# Shaping a minibinder against an AAA-type ATPase domain

The surface at issue on the target, an ATPase AAA-type core domain-containing protein, is built mostly from the two ends of its chain. A helix and loop near the beginning offer mainly nonpolar and small polar side chains, with some acidic ones beside them. A helix and loops near the end mix nonpolar residues with charges of both signs.

Target sequence: MTEDKKELLFSYIKANVAPILVDFITSKDVKNAIVLPASISSNNLNGHYEETEFLPPQWLREILNSKDAKILVIDNIDSISKEEQLKFSELLEHRKISTFNLPDNCVIIVTAKNINKDTINEEIFSLLARI

Starting binder, 94 residues: MKLSKKDIKILKKLKKKIKKNPGLYSRRMFSFANNAFQVVLLYSNTKSPIAIKHAKDEAKYKEKFSKKEIKKRPKFTKEVFKEIVKVAKKLYKS

A model of the two together, with the target as the first chain:
């Protein structure tokens, strides 16, 4: 990652005004990251009910129980269809899974190798700040 | 880059409204306003010239990319959007 792009990423993380869309990041670029592949199953993304009890997904429990701010990375959103990308809409728009809210300091980063109208759902793109 | 005291006051008010009433401004409705608002917030938080220039360019690009979604926004979001864009345009000139 170039120095200009590192400055952009750092600035957008600090401002935390919207989920960030970037082409590539490494573990050296961000610390305390939880990485979800875009292909993540519905149960692993959203959790599920057993009887009357909602069981939140493991990644969410890790963030909620952490004393440190976590960065959530959704990796390669362009690797799934535009229609499937919509599974992230509630998380990206409302920062919610079921009744649980992400902590205000949790930054969401979304990666995509190809960013254009053929690869990224327009509704999803409208929720993201591209760097 | 120079903001008037009036512009800063408007931005602080808007930031407080969003934090107190997150349901009032859905991110989809806020997304276009958020692009211009991102420019203002980035300036207020980082003062990085590279980040400010980038955010200004991206606000223009995102508007072209997402025109249909932006046109679906309710009236009151449009009014907030106009205020944010007005302030963001002043930042572009500085």

All structures and outcomes here are computed predictions, and none is a measurement. Each design makes one replacement in the parent, meaning the best design so far, and is compared with it. Replacements always refer to the binder. The starting binder has no reliably predicted position on the target.

## The end of binder helix 2

What happens when N45R puts a long, positive side chain at the end of helix 2?

Predicted affinity is lower. Neither the asparagine parent nor the arginine design can be placed on the target with confidence, so there are no dependable contacts to explain the difference. The starting binder remains the parent.

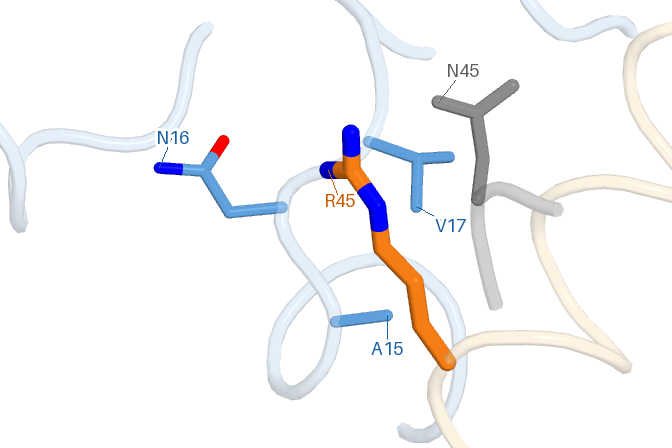
N45R near target A15, N16 and V17, with the old binder laid onto the new pose, the old side chain in gray, the new one in orange and target residues in blue. Only one of the repeated predictions is pictured each time, with dashes for its possible hydrogen bonds; the text follows the consensus of the predictions, so the two can differ.

How does Y43H, a smaller aromatic ring in the same helix, fare?

The modelled interface deteriorates. The binder's placement is uncertain with either tyrosine or histidine, which leaves the cause open, and the tyrosine stays.

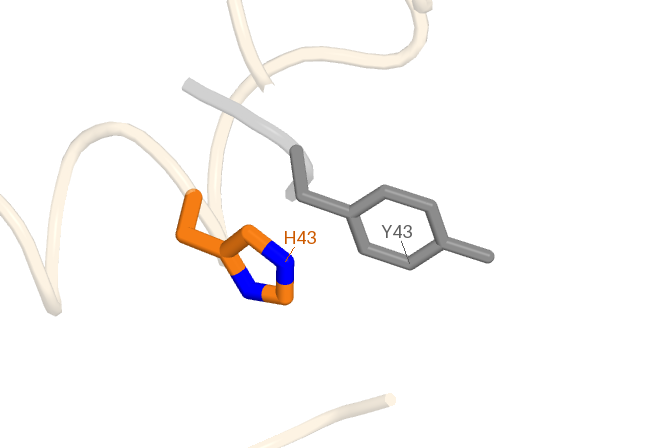
Y43H on the binder, with no target residue close enough to be drawn.

## Binder helix 3 and the loop before it

What comes of F65D, which exchanges a nonpolar ring in helix 3 for a short acid?

The modelled interface improves greatly. With phenylalanine the binder has no settled position, whereas with aspartate it takes up a defined one, and D65 forms a salt bridge with target K117. Pairing these opposite charges plausibly helps locate the binder, though removing the bulky ring may also contribute. This design becomes the parent.

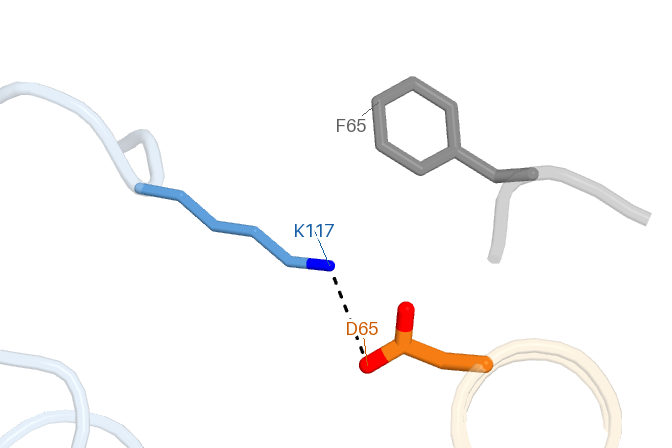
F65D beside target K117, with the old binder laid onto the new pose.

What does Y61E, another acid one helical turn away, do?

Predicted affinity is much lower. Binder Y61 only grazes target K117 and R130, and a glutamate might seem a natural partner for those positive residues, yet E61 holds no lasting contact with the target. The tyrosine may have a shaping role that its light contacts do not reveal. It is retained.

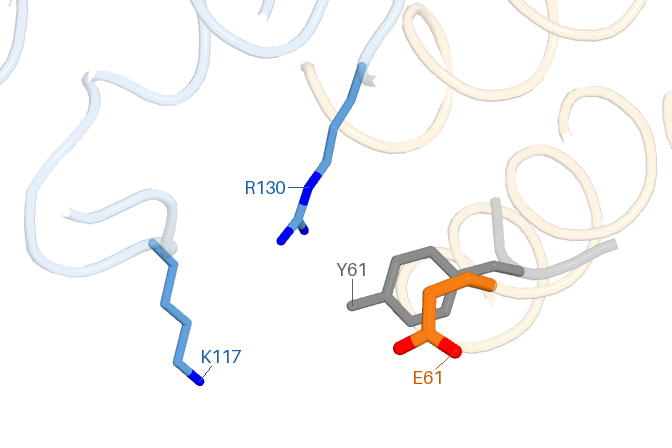
Y61E with target K117 and R130.

How does the interface respond to E58L, which makes a charged position in helix 3 nonpolar?

It deteriorates sharply in the model. Binder E58 forms a salt bridge with target R130, which leucine cannot do, and the design loses its defined position altogether. That charge pair appears to be an important anchor, and the parent keeps its glutamate.

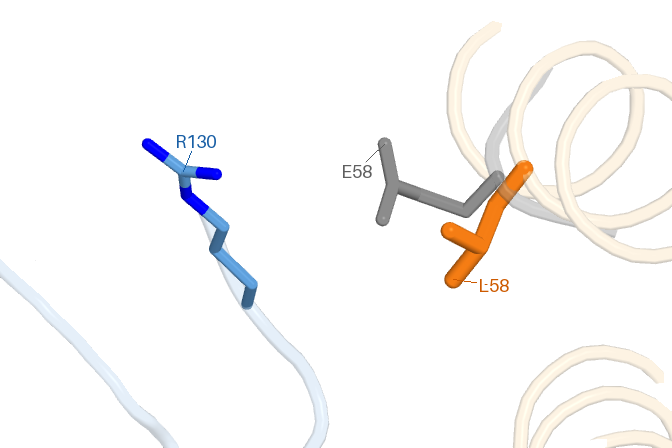
E58L beside target R130.

What follows from S48N in the loop between helices 2 and 3?

Predicted affinity is far lower. Binder S48 makes a hydrogen bond to target E7, while the asparagine design cannot be placed reliably. Asparagine can also form hydrogen bonds, so the likely difficulty is its larger size or different geometry in this loop. Serine stays.

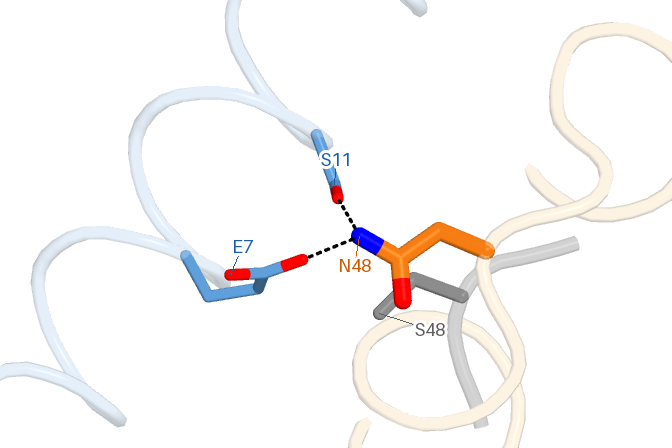
S48N with target E7 and S11.

## The contact faces of helices 2 and 3

What is the effect of F30L, a smaller nonpolar side chain early in helix 2?

The modelled interface deteriorates. Binder F30 brushes target S126 and L127, and leucine keeps no steady hold on the target. Elsewhere, binder I50 comes to rest against target D4, but the salt bridge from binder D65 to target K117 disappears. These distant changes suggest that the ring influences how the whole binder sits. The replacement is dropped.

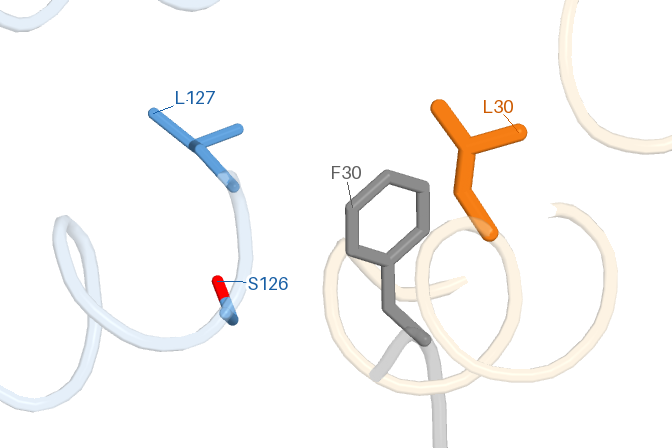
F30L near target S126 and L127.

How does N45T, a short branched side chain at the end of helix 2, compare with the parent?

Its predicted affinity is lower. Asparagine and threonine both lie against target A15, so the contacts do not account for the decline. The parent is unchanged.

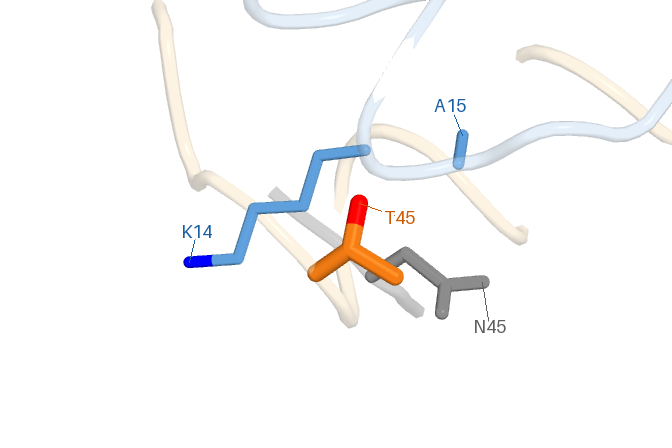
N45T with target K14 and A15.

What happens when L42F brings an aromatic ring to helix 2?

The modelled interface deteriorates severely. Binder L42 nestles against target Y12, but with phenylalanine no trustworthy arrangement of the complex emerges. Although aromatic rings can pack well together, this space may not accommodate something so broad and rigid. Leucine is kept.

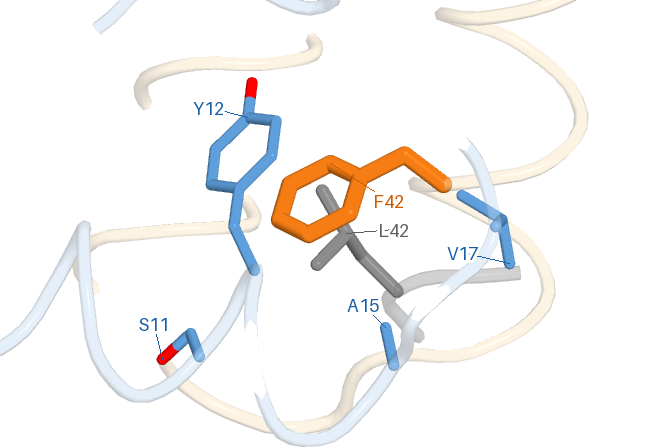
L42F among target S11, Y12, A15 and V17.

And Q38D, which puts an acid in the middle of helix 2?

Predicted affinity is much lower. Binder Q38 leans on target V17, whereas the aspartate design has no dependable position. Aspartate is shorter, less suited to helices and costly to bury beside a nonpolar valine, and any of these could contribute. Glutamine stays.

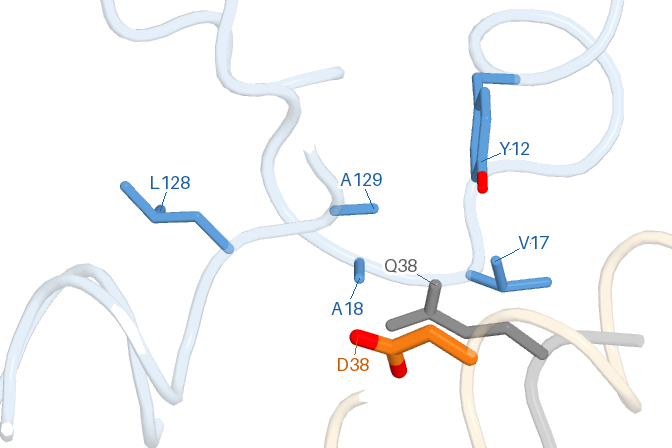
Q38D with target Y12, V17, A18, L128 and A129.

What does Y61W, a larger ring in helix 3, change?

The modelled interface deteriorates markedly. The tyrosine's glancing contacts with target K117 and R130 give way to a tryptophan with no stable target partner, and binder D65 loses its salt bridge to target K117. Since glutamate also does poorly here, tyrosine's particular size and shape may support the neighbouring charge pairs. The parent still carries only F65D.

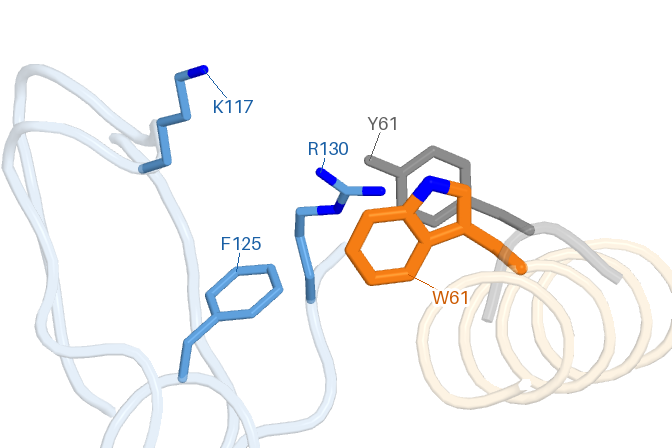
Y61W near target K117, F125 and R130.

## Binder helix 2 and its adjoining loop

How does R27Y, an exchange of positive charge for a phenol ring near the start of helix 2, turn out?

Predicted affinity is higher. Binder R27 rests against target S126, while the tyrosine lies along target E122 and E123 and makes a hydrogen bond to E123. Binder F30 also settles more firmly onto target S126. The arginine forms no salt bridge with these acids, so a ring offering both a packing surface and a hydroxyl probably uses the position better. The parent is now F65D+R27Y.

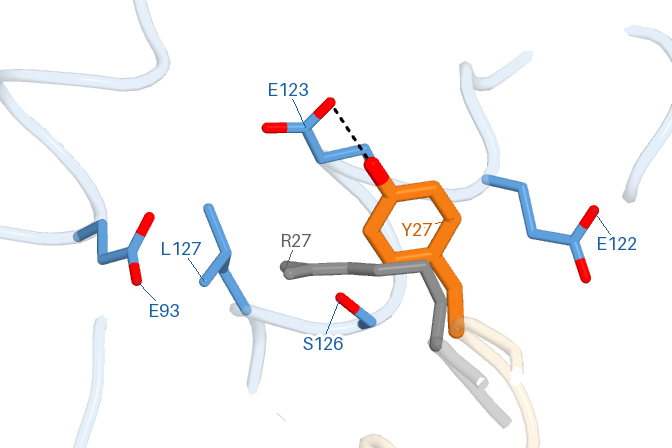
R27Y with target E93, E122, E123, S126 and L127.

What results from T46V, which swaps a hydroxyl for a methyl group in the loop?

The modelled interface deteriorates greatly. Binder T46 makes only faint contact with target S11. Valine presses against target S11 and K14, and binder Q38 gains contact with target A18, so the contacts alone do not explain the loss. The threonine hydroxyl may help the loop hold its shape or stay solvated. Threonine is retained.

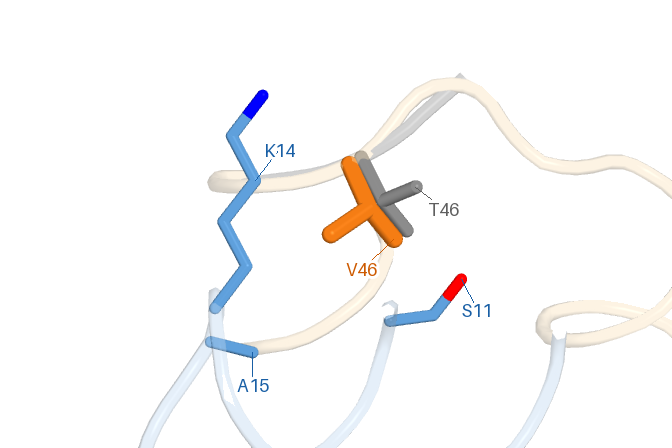
T46V beside target S11, K14 and A15.

Where does N34R, a longer and charged side chain in helix 2, lead?

It leads to far lower predicted affinity. Binder N34 makes a hydrogen bond to the backbone of target S126. Arginine preserves that bond and adds packing against target L127, so no lost contact accounts for the result. One possibility is that fitting a large charged group here costs more than the packing returns. Asparagine stays.

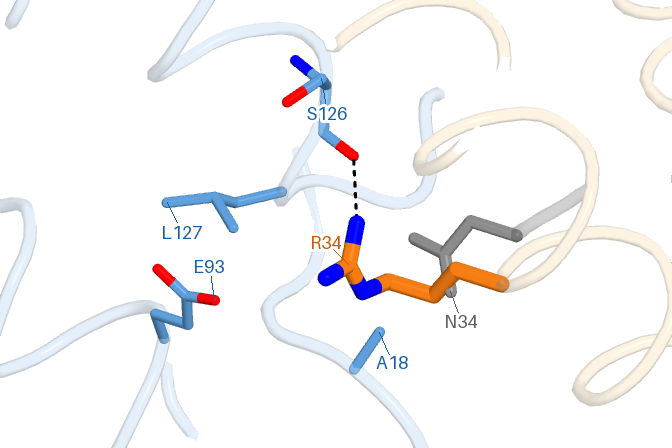
N34R with target A18, E93, S126 and L127.

What happens when L42I moves the branch point of a nonpolar side chain?

Predicted affinity is about the same. Isoleucine keeps leucine's contact with target Y12 and also reaches target V17, while binder Q38 loses its own contact with that valine. The gain and loss may offset each other, and the parent stands.

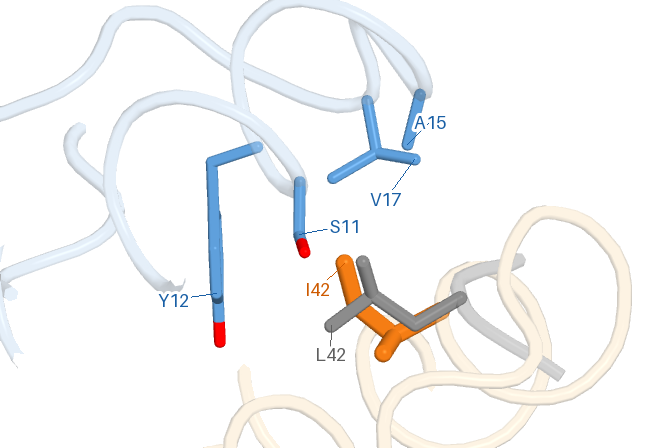
L42I among target S11, Y12, A15 and V17.

What does N45R do in the F65D+R27Y parent?

The modelled interface improves. Asparagine simply rests on target A15, whereas arginine keeps that packing and forms hydrogen bonds to the backbone of target A15 and N16. Here a target helix ends, and such ends typically expose carbonyl oxygens that suit arginine. Elsewhere, binder K19 gains a salt bridge with target E123, binder A51 meets target Y12, and binder S48 leaves target E7 to hydrogen bond with target S11.

The same replacement lowers predicted affinity in the starting binder, which suggests that arginine helps only once the rest of the binder holds it near these partners. It is carried forward, making the parent F65D+R27Y+N45R.

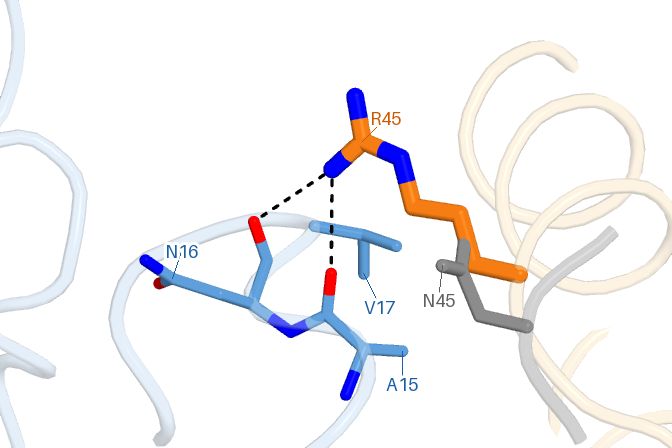
N45R with target A15, N16 and V17.

How does L42M, a flexible and unbranched alternative, compare?

The modelled interface is essentially level with the parent's. Binder L42 now contacts target Y12 and V17, and methionine adds target A15 without clear benefit. Taken with isoleucine and phenylalanine, this suggests a site that accepts medium nonpolar side chains more readily than a ring. Leucine remains.

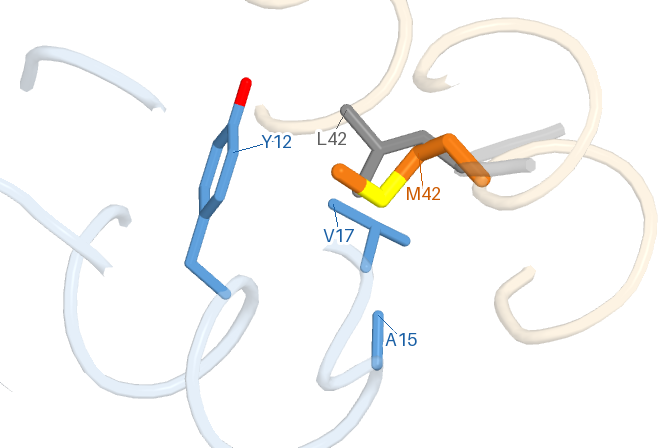
L42M beside target Y12, A15 and V17.

## The edges of the interface

What comes of R28H, which shortens a side chain in helix 2 and largely removes its charge?

Predicted affinity hardly moves. Binder R28 forms a salt bridge with target E122 but also sits near the positive target K117, while histidine only skims both. Giving up an attraction and a repulsion together may leave little net change. The parent keeps arginine.

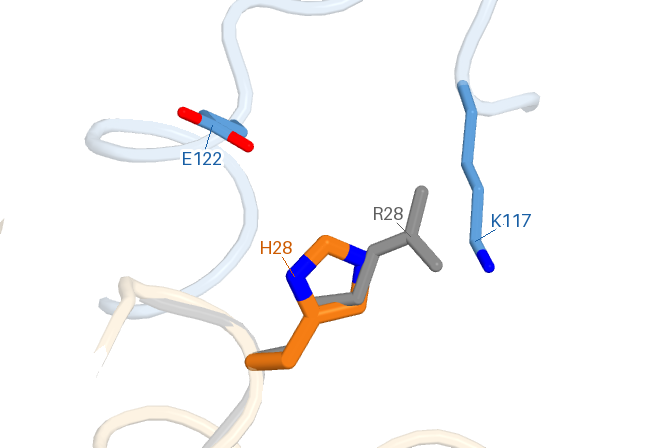
R28H with target K117 and E122.

What is the effect of I50V, which trims a side chain near the start of helix 3?

The modelled interface holds steady. Binder I50 lies against target E7, and valine touches both E7 and L8 of the target. Either branched side chain seems adequate, and the replacement is not carried forward.

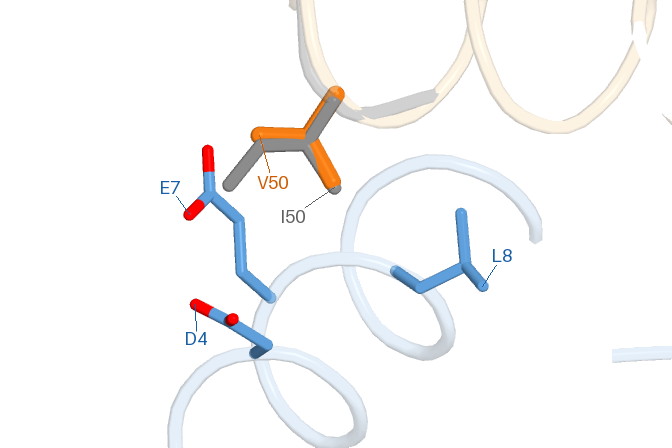
I50V near target D4, E7 and L8.

## The whole interface

The best design overall is F65D+R27Y+N45R. Its interface is predicted with confidence, and its predicted affinity is far higher than that of the starting binder.

Its sequence: MKLSKKDIKILKKLKKKIKKNPGLYSYRMFSFANNAFQVVLLYSRTKSPIAIKHAKDEAKYKEKDSKKEIKKRPKFTKEVFKEIVKVAKKLYKS

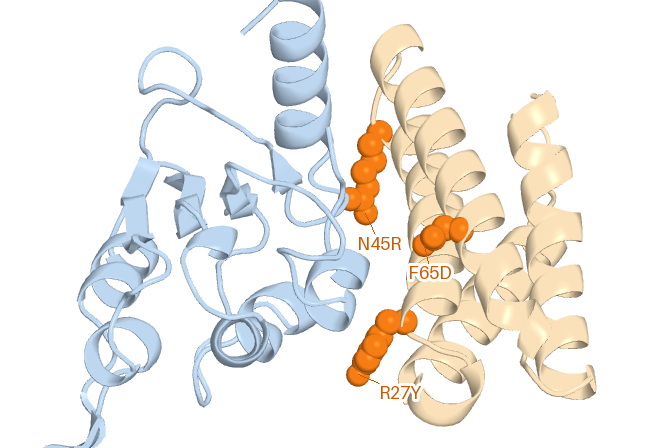
The whole final complex, with the target in pale blue, the binder in pale orange and the side chains changed by F65D+R27Y+N45R as orange spheres.

What does this target want from a binder?

On binder helix 3, the predictions favor acids facing the target's positive loop residues: D65 for target K117 and E58 for target R130. Between them, binder position 61 does much better as tyrosine than as glutamate or tryptophan. Binder H54 also contacts target L8, Y12, I131 and the backbone of R130, although no design tests its importance.

On helix 2, they favor a tyrosine at 27 against target E122 and E123, a phenylalanine at 30 beside target S126, and a compact asparagine at 34 bonded to that serine's backbone. The target's nonpolar patch around Y12 and V17 suits a neutral glutamine at binder position 38 and leucine, isoleucine or methionine at 42. Once the binder is seated, an arginine at 45 can reach the backbone of target A15 and N16. In the binder's loop, the small hydroxyl side chains T46 and S48 are preferred, while positions 28 and 50 tolerate histidine and valine respectively.

The predictions argue against a leucine in place of the acid at binder position 58, an aspartate at 38, a threonine at 45, a smaller side chain at 30, a valine at 46 and extra bulk such as N34R, L42F or S48N. They also caution against judging by contacts alone, since a replacement can add contacts and still lower predicted affinity, and a residue that scarcely meets the target can be hard to replace.